# Reshaping a minibinder against PurS

The target is PurS, a subunit of bacterial phosphoribosylformylglycinamidine synthase: MQFACEIIISPRSDILDPEGDAIGRSLARLNFSGASEVRVGKYMTLQVEADSAEQARERVGEMCKALLVNPITEDYEVSVNQL

The starting design is a 94-residue minibinder: GYIEIDIDVPGGQSVESELSKKTGELSVEPYENEDASEKDKEFFDDFVDFLLKVKKSYNKQAKEAKKKGVDLDLFARRQAQRLISAANIYLYFQ

Here is the predicted structure of the unmutated complex.
Amino acid sequence: MQFACEIIISPRSDILDPEGDAIGRSLARLNFSGASEVRVGKYMTLQVEADSAEQARERVGEMCKALLVNPITEDYEVSVNQL
Amino acid sequence: GYIEIDIDVPGGQSVESELSKKTGELSVEPYENEDASEKDKEFFDDFVDFLLKVKKSYNKQAKEAKKKGVDLDLFARRQAQRLISAANIYLYFQ
């Protein structure tokens, strides 16, 4: 079975996000007030062959640990939908 | 080895930074120009403040990475990518 998988990767909430901080400082220089705590993440999609949604989620989780997600600086969420 | 990230800033100013592949730690060395305009000096000061905050955060993360036994060379390369991206964003609107 084929599954459409979505991965939302975000910086850990307890660390500084350099990209978010840079954007926040740039917004202030451009006179956009009222913006704070800018956070920048990644949104990924892929298709996975698996026997079940549970297996698909497990396989994507291993991909995240091995390559897609920085285990020190990032959190991630995975959703799967059968195609 | 080290990953060197050298950044030119308006007003003849620059920052030399390095990420250690062995520890994942970031060092930051600013080079100000006393002859730069007040506007360029103010921008440089804010950029240096930004990098010093990144350094503090990165060095705390490097301690965690070492404790967890991750590949520190890969960790340093990922941290370099984050720093380069953030610096580009910061400098885009100058």

The site on the target has a helical stretch running from Pro18 to Arg29, which displays the acidic Glu19 and Asp21, the small Ala22 and the basic Arg25. Beside it are two loop segments, one carrying Arg12, Ile15 and Leu16, the other running from Leu67 to Thr73 and including Ile72. The binder lays two helices across this surface. All structures and binding outcomes here come from computer prediction, not from measurement.

## Along the target's helical stretch

The first candidate is F50L, in the binder's first helix. Provided this mutation is present, the hold on the target is predicted to tighten. Phe50 lies against the target's Pro18, Asp21, Ala22 and Arg25, and leucine gives up Pro18 while keeping the rest. Meanwhile the binder's Arg82 leaves the target's Leu16 backbone and Thr73 for salt bridges with Asp17 and Glu19. Leucine may simply sit more comfortably over Ala22 than a rigid ring does. F50L becomes the current lead.

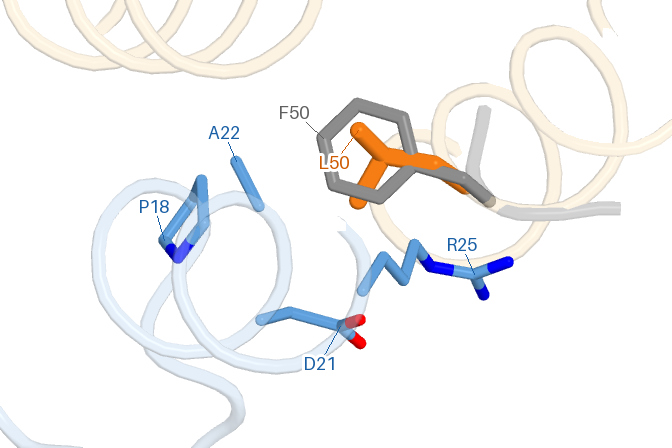
F50L beside the target's Pro18, Asp21, Ala22 and Arg25, with the old side chain gray, the new one orange and target residues blue. Only one of the repeated predictions is pictured each time, with dashes for its possible hydrogen bonds; the text follows the consensus of the predictions, so the two can differ.

The S57M and F93L double mutant should, by prediction, bind far less avidly than the current lead. The binder's Ser57 only grazes the target's Leu16, whereas methionine reaches Ile15, Leu16 and Pro18. In the second helix, Leu93 meets the target's Leu30 where Phe93 met Ser26. The binder's Tyr58 loses the target's Pro18, and its Tyr90 loses a backbone hydrogen bond to Arg29. The added nonpolar contact may come at the cost of the overall fit, but neither mutation can be blamed individually.

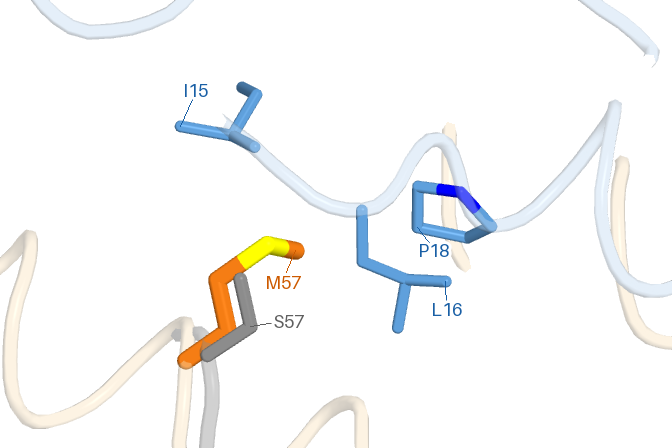
S57M with the target's Ile15, Leu16 and Pro18.

For the binder carrying L50Y, the modelled association is disfavored relative to the current lead. Tyrosine keeps leucine's partners and adds a hydrogen bond to the backbone of the target's Pro18. However, the binder's Phe43 loses the target's Arg29, and its Asp46 loses a backbone hydrogen bond to Arg25. Restoring a ring here seems to unsettle the neighboring turns of the helix.

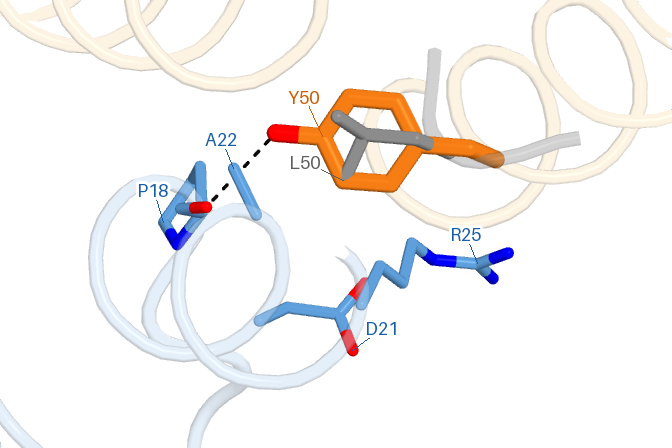
L50Y with the target's Pro18, Asp21, Ala22 and Arg25.

## Beside the target's Ile72

Once A65F is introduced in the first helix, the binder is predicted to bind much more loosely. Alanine and phenylalanine both touch the target's Ile72, but with the ring in place the binder's Glu64 and Phe75 lose that residue. Glu64 also loses its salt bridge to the target's Arg12. The likely problem is bulk, which props the surfaces apart.

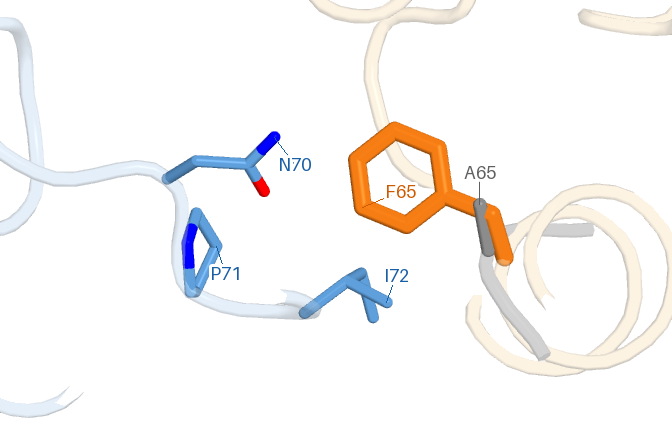
A65F with the target's Asn70, Pro71 and Ile72.

With A65V, the computed hold loosens too, though less severely. Valine still meets the target's Ile72, but contacts shift around it: the binder's Glu64 loses Ile72, and its Gln61 trades the target's Thr73 for Ile15. The position appears to have room for little more than a methyl group, so Ala65 stays.

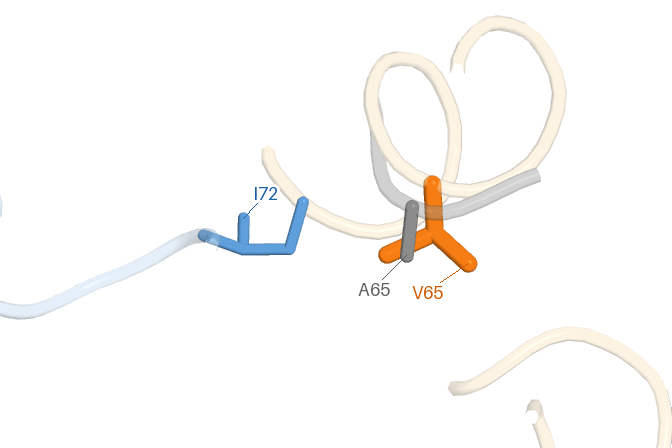
A65V with the target's Ile72.

## Around the target's Ala22 and Arg25

The mutant combining L50Y and I89L is expected to bind less avidly than the current lead. Tyr50 again bonds to the backbone of the target's Pro18, while the binder's Asp46 loses both its hydrogen bond and its salt bridge to Arg25. In the second helix, Leu89 keeps isoleucine's contacts with the target's Glu19 and Ile23, drops Ala22 and adds a backbone hydrogen bond to Ser26. Since L50Y is unfavorable alone, we learn only that I89L does not rescue it.

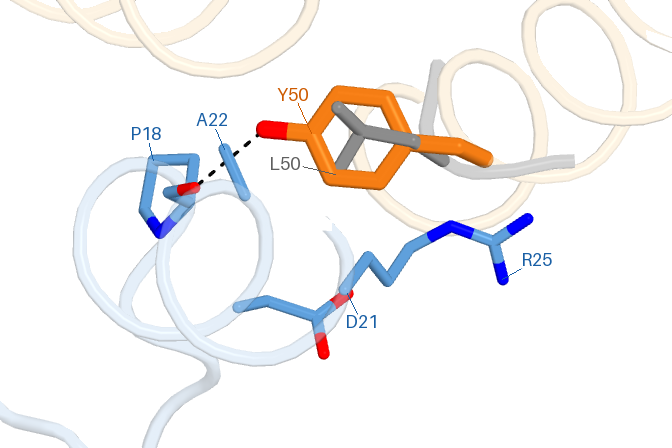
L50Y, as combined with I89L, beside the target's Pro18, Asp21, Ala22 and Arg25.

For the binder carrying Y90N, the predicted association is less favorable than for the current lead. Tyr90, in the second helix, rests against the target's Arg25 and Arg29 and hydrogen-bonds to the latter. Asparagine only skims Ala22, Arg25 and Ser26, and the binder's Arg82 loses the target's Glu19. A short polar side chain probably leaves this patch poorly covered.

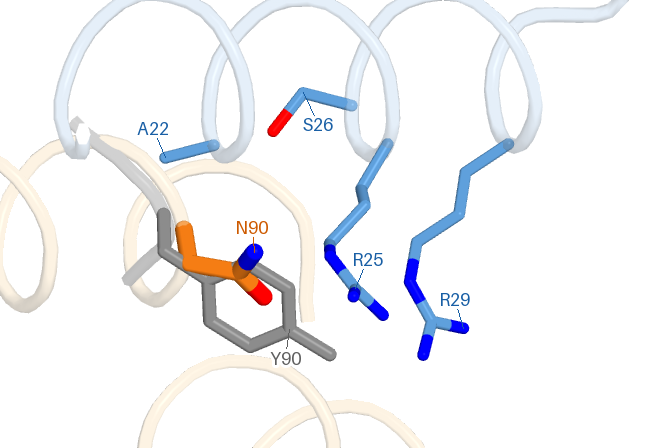
Y90N with the target's Ala22, Arg25, Ser26 and Arg29.

Once K53V is made, the binder is modelled as binding more loosely. The binder's Lys53 sits near the target's Arg25, so valine removes an apparent repulsion, and it also reaches Leu16. Yet the salt bridges from the binder's Asp46 and Arg82 to the target's Arg29 and Asp17, respectively, disappear. The local contacts do not explain this result, although valine's modest helix propensity could contribute.

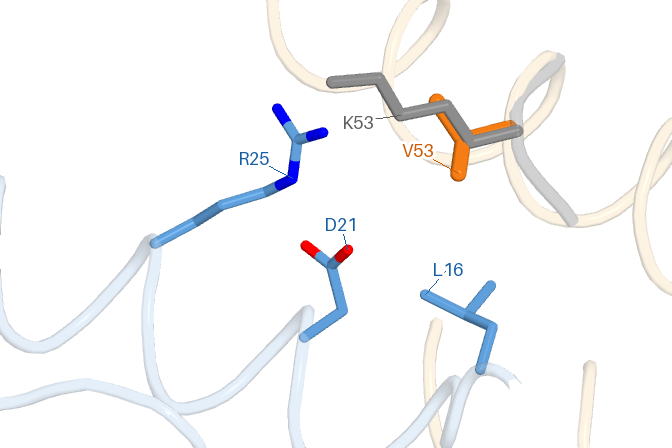
K53V with the target's Leu16, Asp21 and Arg25.

## The target's loops and Glu19

With K68Y and F75W together, the predicted hold loosens sharply. Tyr68 keeps lysine's contact with the target's Ile72 and adds Pro71. But where the binder's Phe75 sits firmly against Ile72, tryptophan only brushes it and Asn70, and the binder's Ala65 loses Ile72 as well. The larger rings may crowd this corner, though their effects cannot be separated.

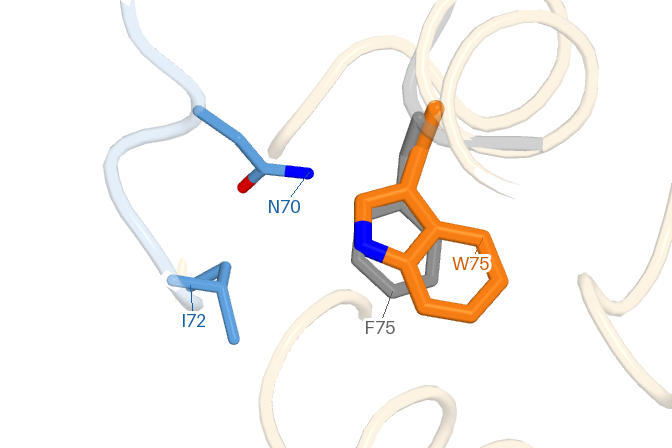
F75W with the target's Asn70 and Ile72.

The S85R and Y90M mutant should bind more avidly than the current lead, according to the prediction. In the second helix, Ser85 hydrogen-bonds to the target's Glu19, and arginine replaces that bond with a salt bridge. Met90 gives up tyrosine's interactions with the target's Arg29 but lies against Ala22 and Arg25, supplying nonpolar cover that asparagine could not. The binder's Arg82 returns to the target's Leu16 backbone and Thr73. Either mutation could be responsible, and both are carried into the new lead.

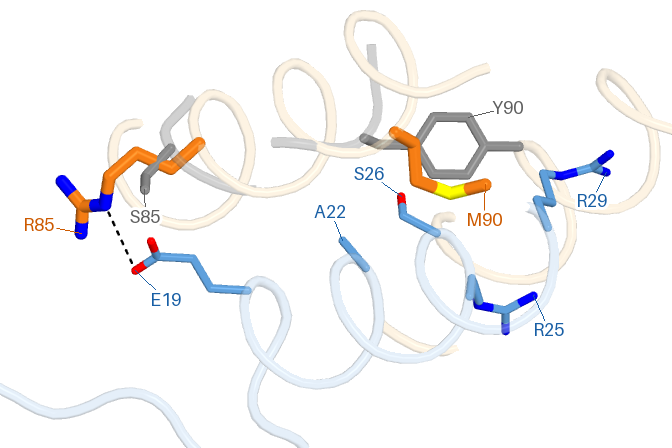
S85R and Y90M with the target's Glu19, Ala22, Arg25, Ser26 and Arg29.

For the binder carrying F75M, the computed association is strongly disfavored relative to the current lead. Methionine makes only glancing contact with the target's Asn70 and Ile72. The binder's Lys68 also loses Ile72, and its Arg82 loses the target's Leu16 backbone and Thr73. This isolated change suggests that the flat phenyl ring provides a fit that a flexible nonpolar chain cannot.

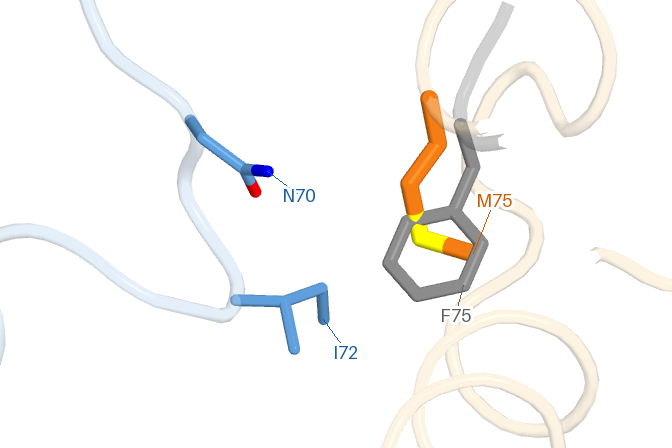
F75M with the target's Asn70 and Ile72.

Once Q61L is adopted, the binder is predicted to bind more tightly. Gln61, in the first helix, touches the target's Ile72, while leucine touches both Ile72 and Ile15. The binder's Ser57 gains the target's Leu16, although Tyr58 loses Pro18 and Glu64 loses Ile72. A hydrocarbon side chain plausibly suits the space between two isoleucines better than an amide, and it links both target loops. Q61L joins the current lead.

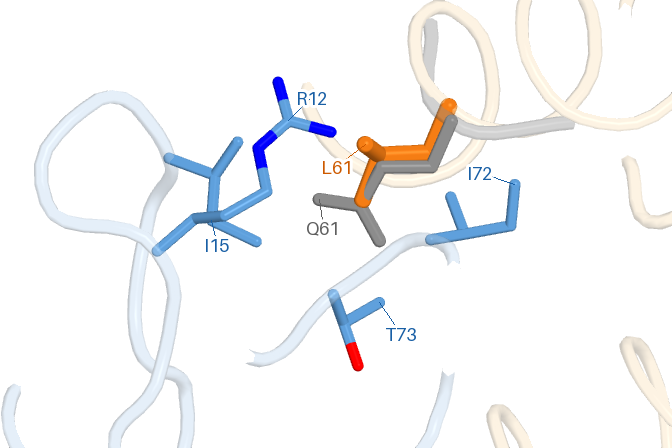
Q61L with the target's Arg12, Ile15, Ile72 and Thr73.

## Across both binder helices

With D46W and A65W present, the hold is expected to loosen greatly, and the complex cannot be modelled with confidence. We therefore have no new contacts to interpret. The first mutation removes the acid that pairs with the target's Arg25 and Arg29, and the second puts a very large ring beside Ile72 where even valine is unfavorable. Either could account for the result.

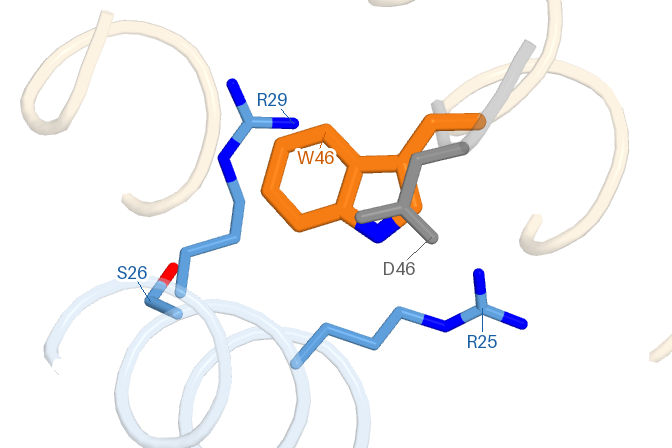
D46W with the target's Arg25, Ser26 and Arg29.

The K68R mutant is predicted to bind about as well as the current lead. Arginine retains lysine's contact with the target's Ile72 and adds a hydrogen bond to the Pro71 backbone. That bond may do little more than replace one with water. Lys68 is kept.

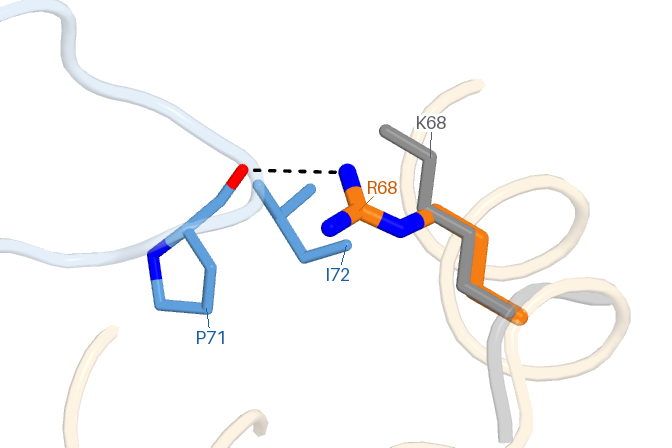
K68R with the target's Pro71 and Ile72.

For the binder carrying L50I, the modelled association is weaker than for the current lead. Isoleucine meets the same target residues, Asp21, Ala22 and Arg25, and the only loss is a packing contact between the binder's Asp49 and the target's Arg25. The contacts explain little, but branching close to the backbone may fit this helical position less well.

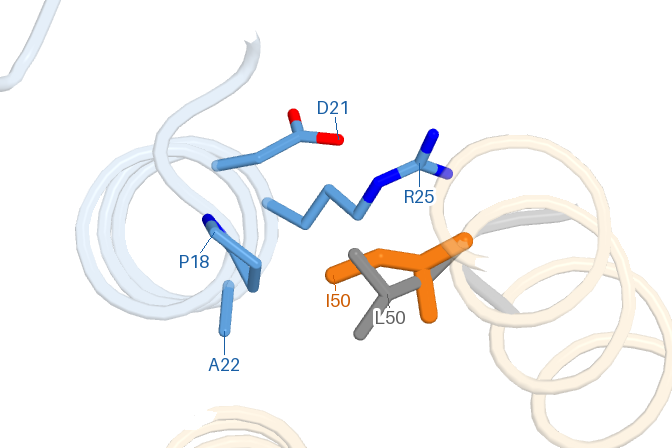
L50I with the target's Pro18, Asp21, Ala22 and Arg25.

Once V70T is made, in the loop joining the binder's helices, predicted binding is much as before. Threonine touches the target's Ile72 more lightly than valine does, and the binder's Lys68 loses that contact. These peripheral contacts seem to matter little, and Val70 remains.

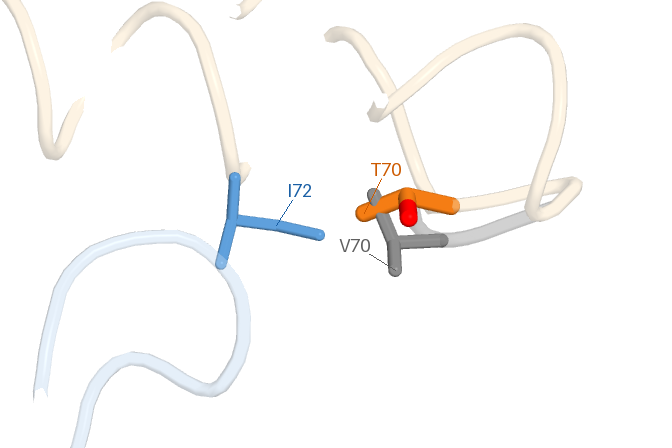
V70T with the target's Ile72.

With A86L in the second helix, the computed hold loosens. Leucine meets the target's Pro18, as alanine does, and finds no further partner. The binder's Ile89 gains a backbone hydrogen bond to the target's Ser26, but Asp49 loses its packing against Arg25, Lys68 loses Ile72, and Arg82 loses its bond to Leu16. The extra bulk probably shifts the binder, so Ala86 stays.

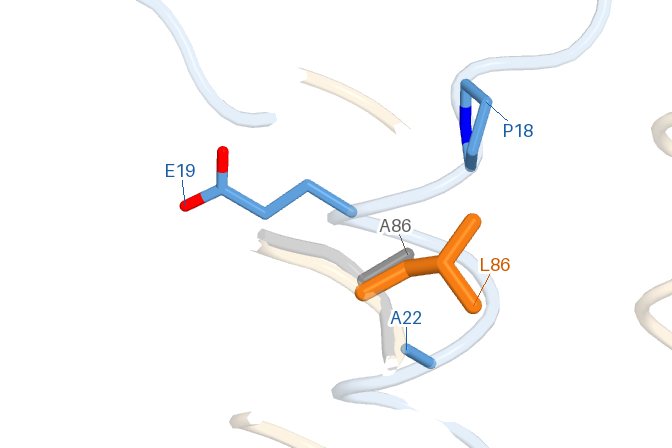
A86L with the target's Pro18, Glu19 and Ala22.

## What PurS wants from a binder

The best design overall carries F50L, Q61L, S85R and Y90M. It is predicted to bind far better than the starting design, with a confidently modelled interface.

Its sequence is: GYIEIDIDVPGGQSVESELSKKTGELSVEPYENEDASEKDKEFFDDFVDLLLKVKKSYNKLAKEAKKKGVDLDLFARRQAQRLIRAANIMLYFQ

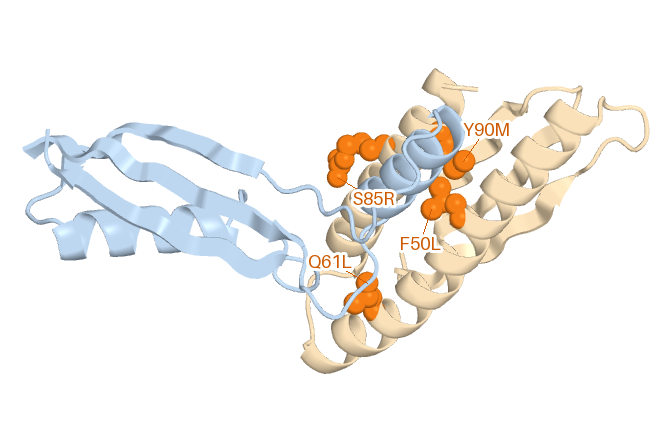
The whole final complex, with the target pale blue, the binder pale orange and side chains that differ from the start as orange spheres.

The predictions favor closely fitted nonpolar side chains around the target's Ile72: leucine at binder position 61, reaching across to Ile15, with alanine at 65 and phenylalanine at 75. Along the target's helical stretch, they favor leucine at binder position 50, over Ala22, and alanine at 86, against Pro18. They also favor Arg85 and Met90 as a pair, the first meeting the target's Glu19 and the second covering Ala22 and Arg25.

Polar contacts complete the modelled interface, although their individual worth is untested. The binder's Asp46 and Asp49 face the target's Arg25, Glu64 pairs with Arg12, and Arg78 and Arg82 bond to the backbone of the target's loops. Binder positions 68 and 70 tolerate the conservative changes tried.

The predictions argue against extra bulk at binder positions 65 and 86, rings or isoleucine at 50, methionine at 75, asparagine at 90 and valine at 53. On this target, a new hydrogen bond or a relieved repulsion is no guarantee of better predicted binding, so each mutation has to be judged along with what happens to its neighbors.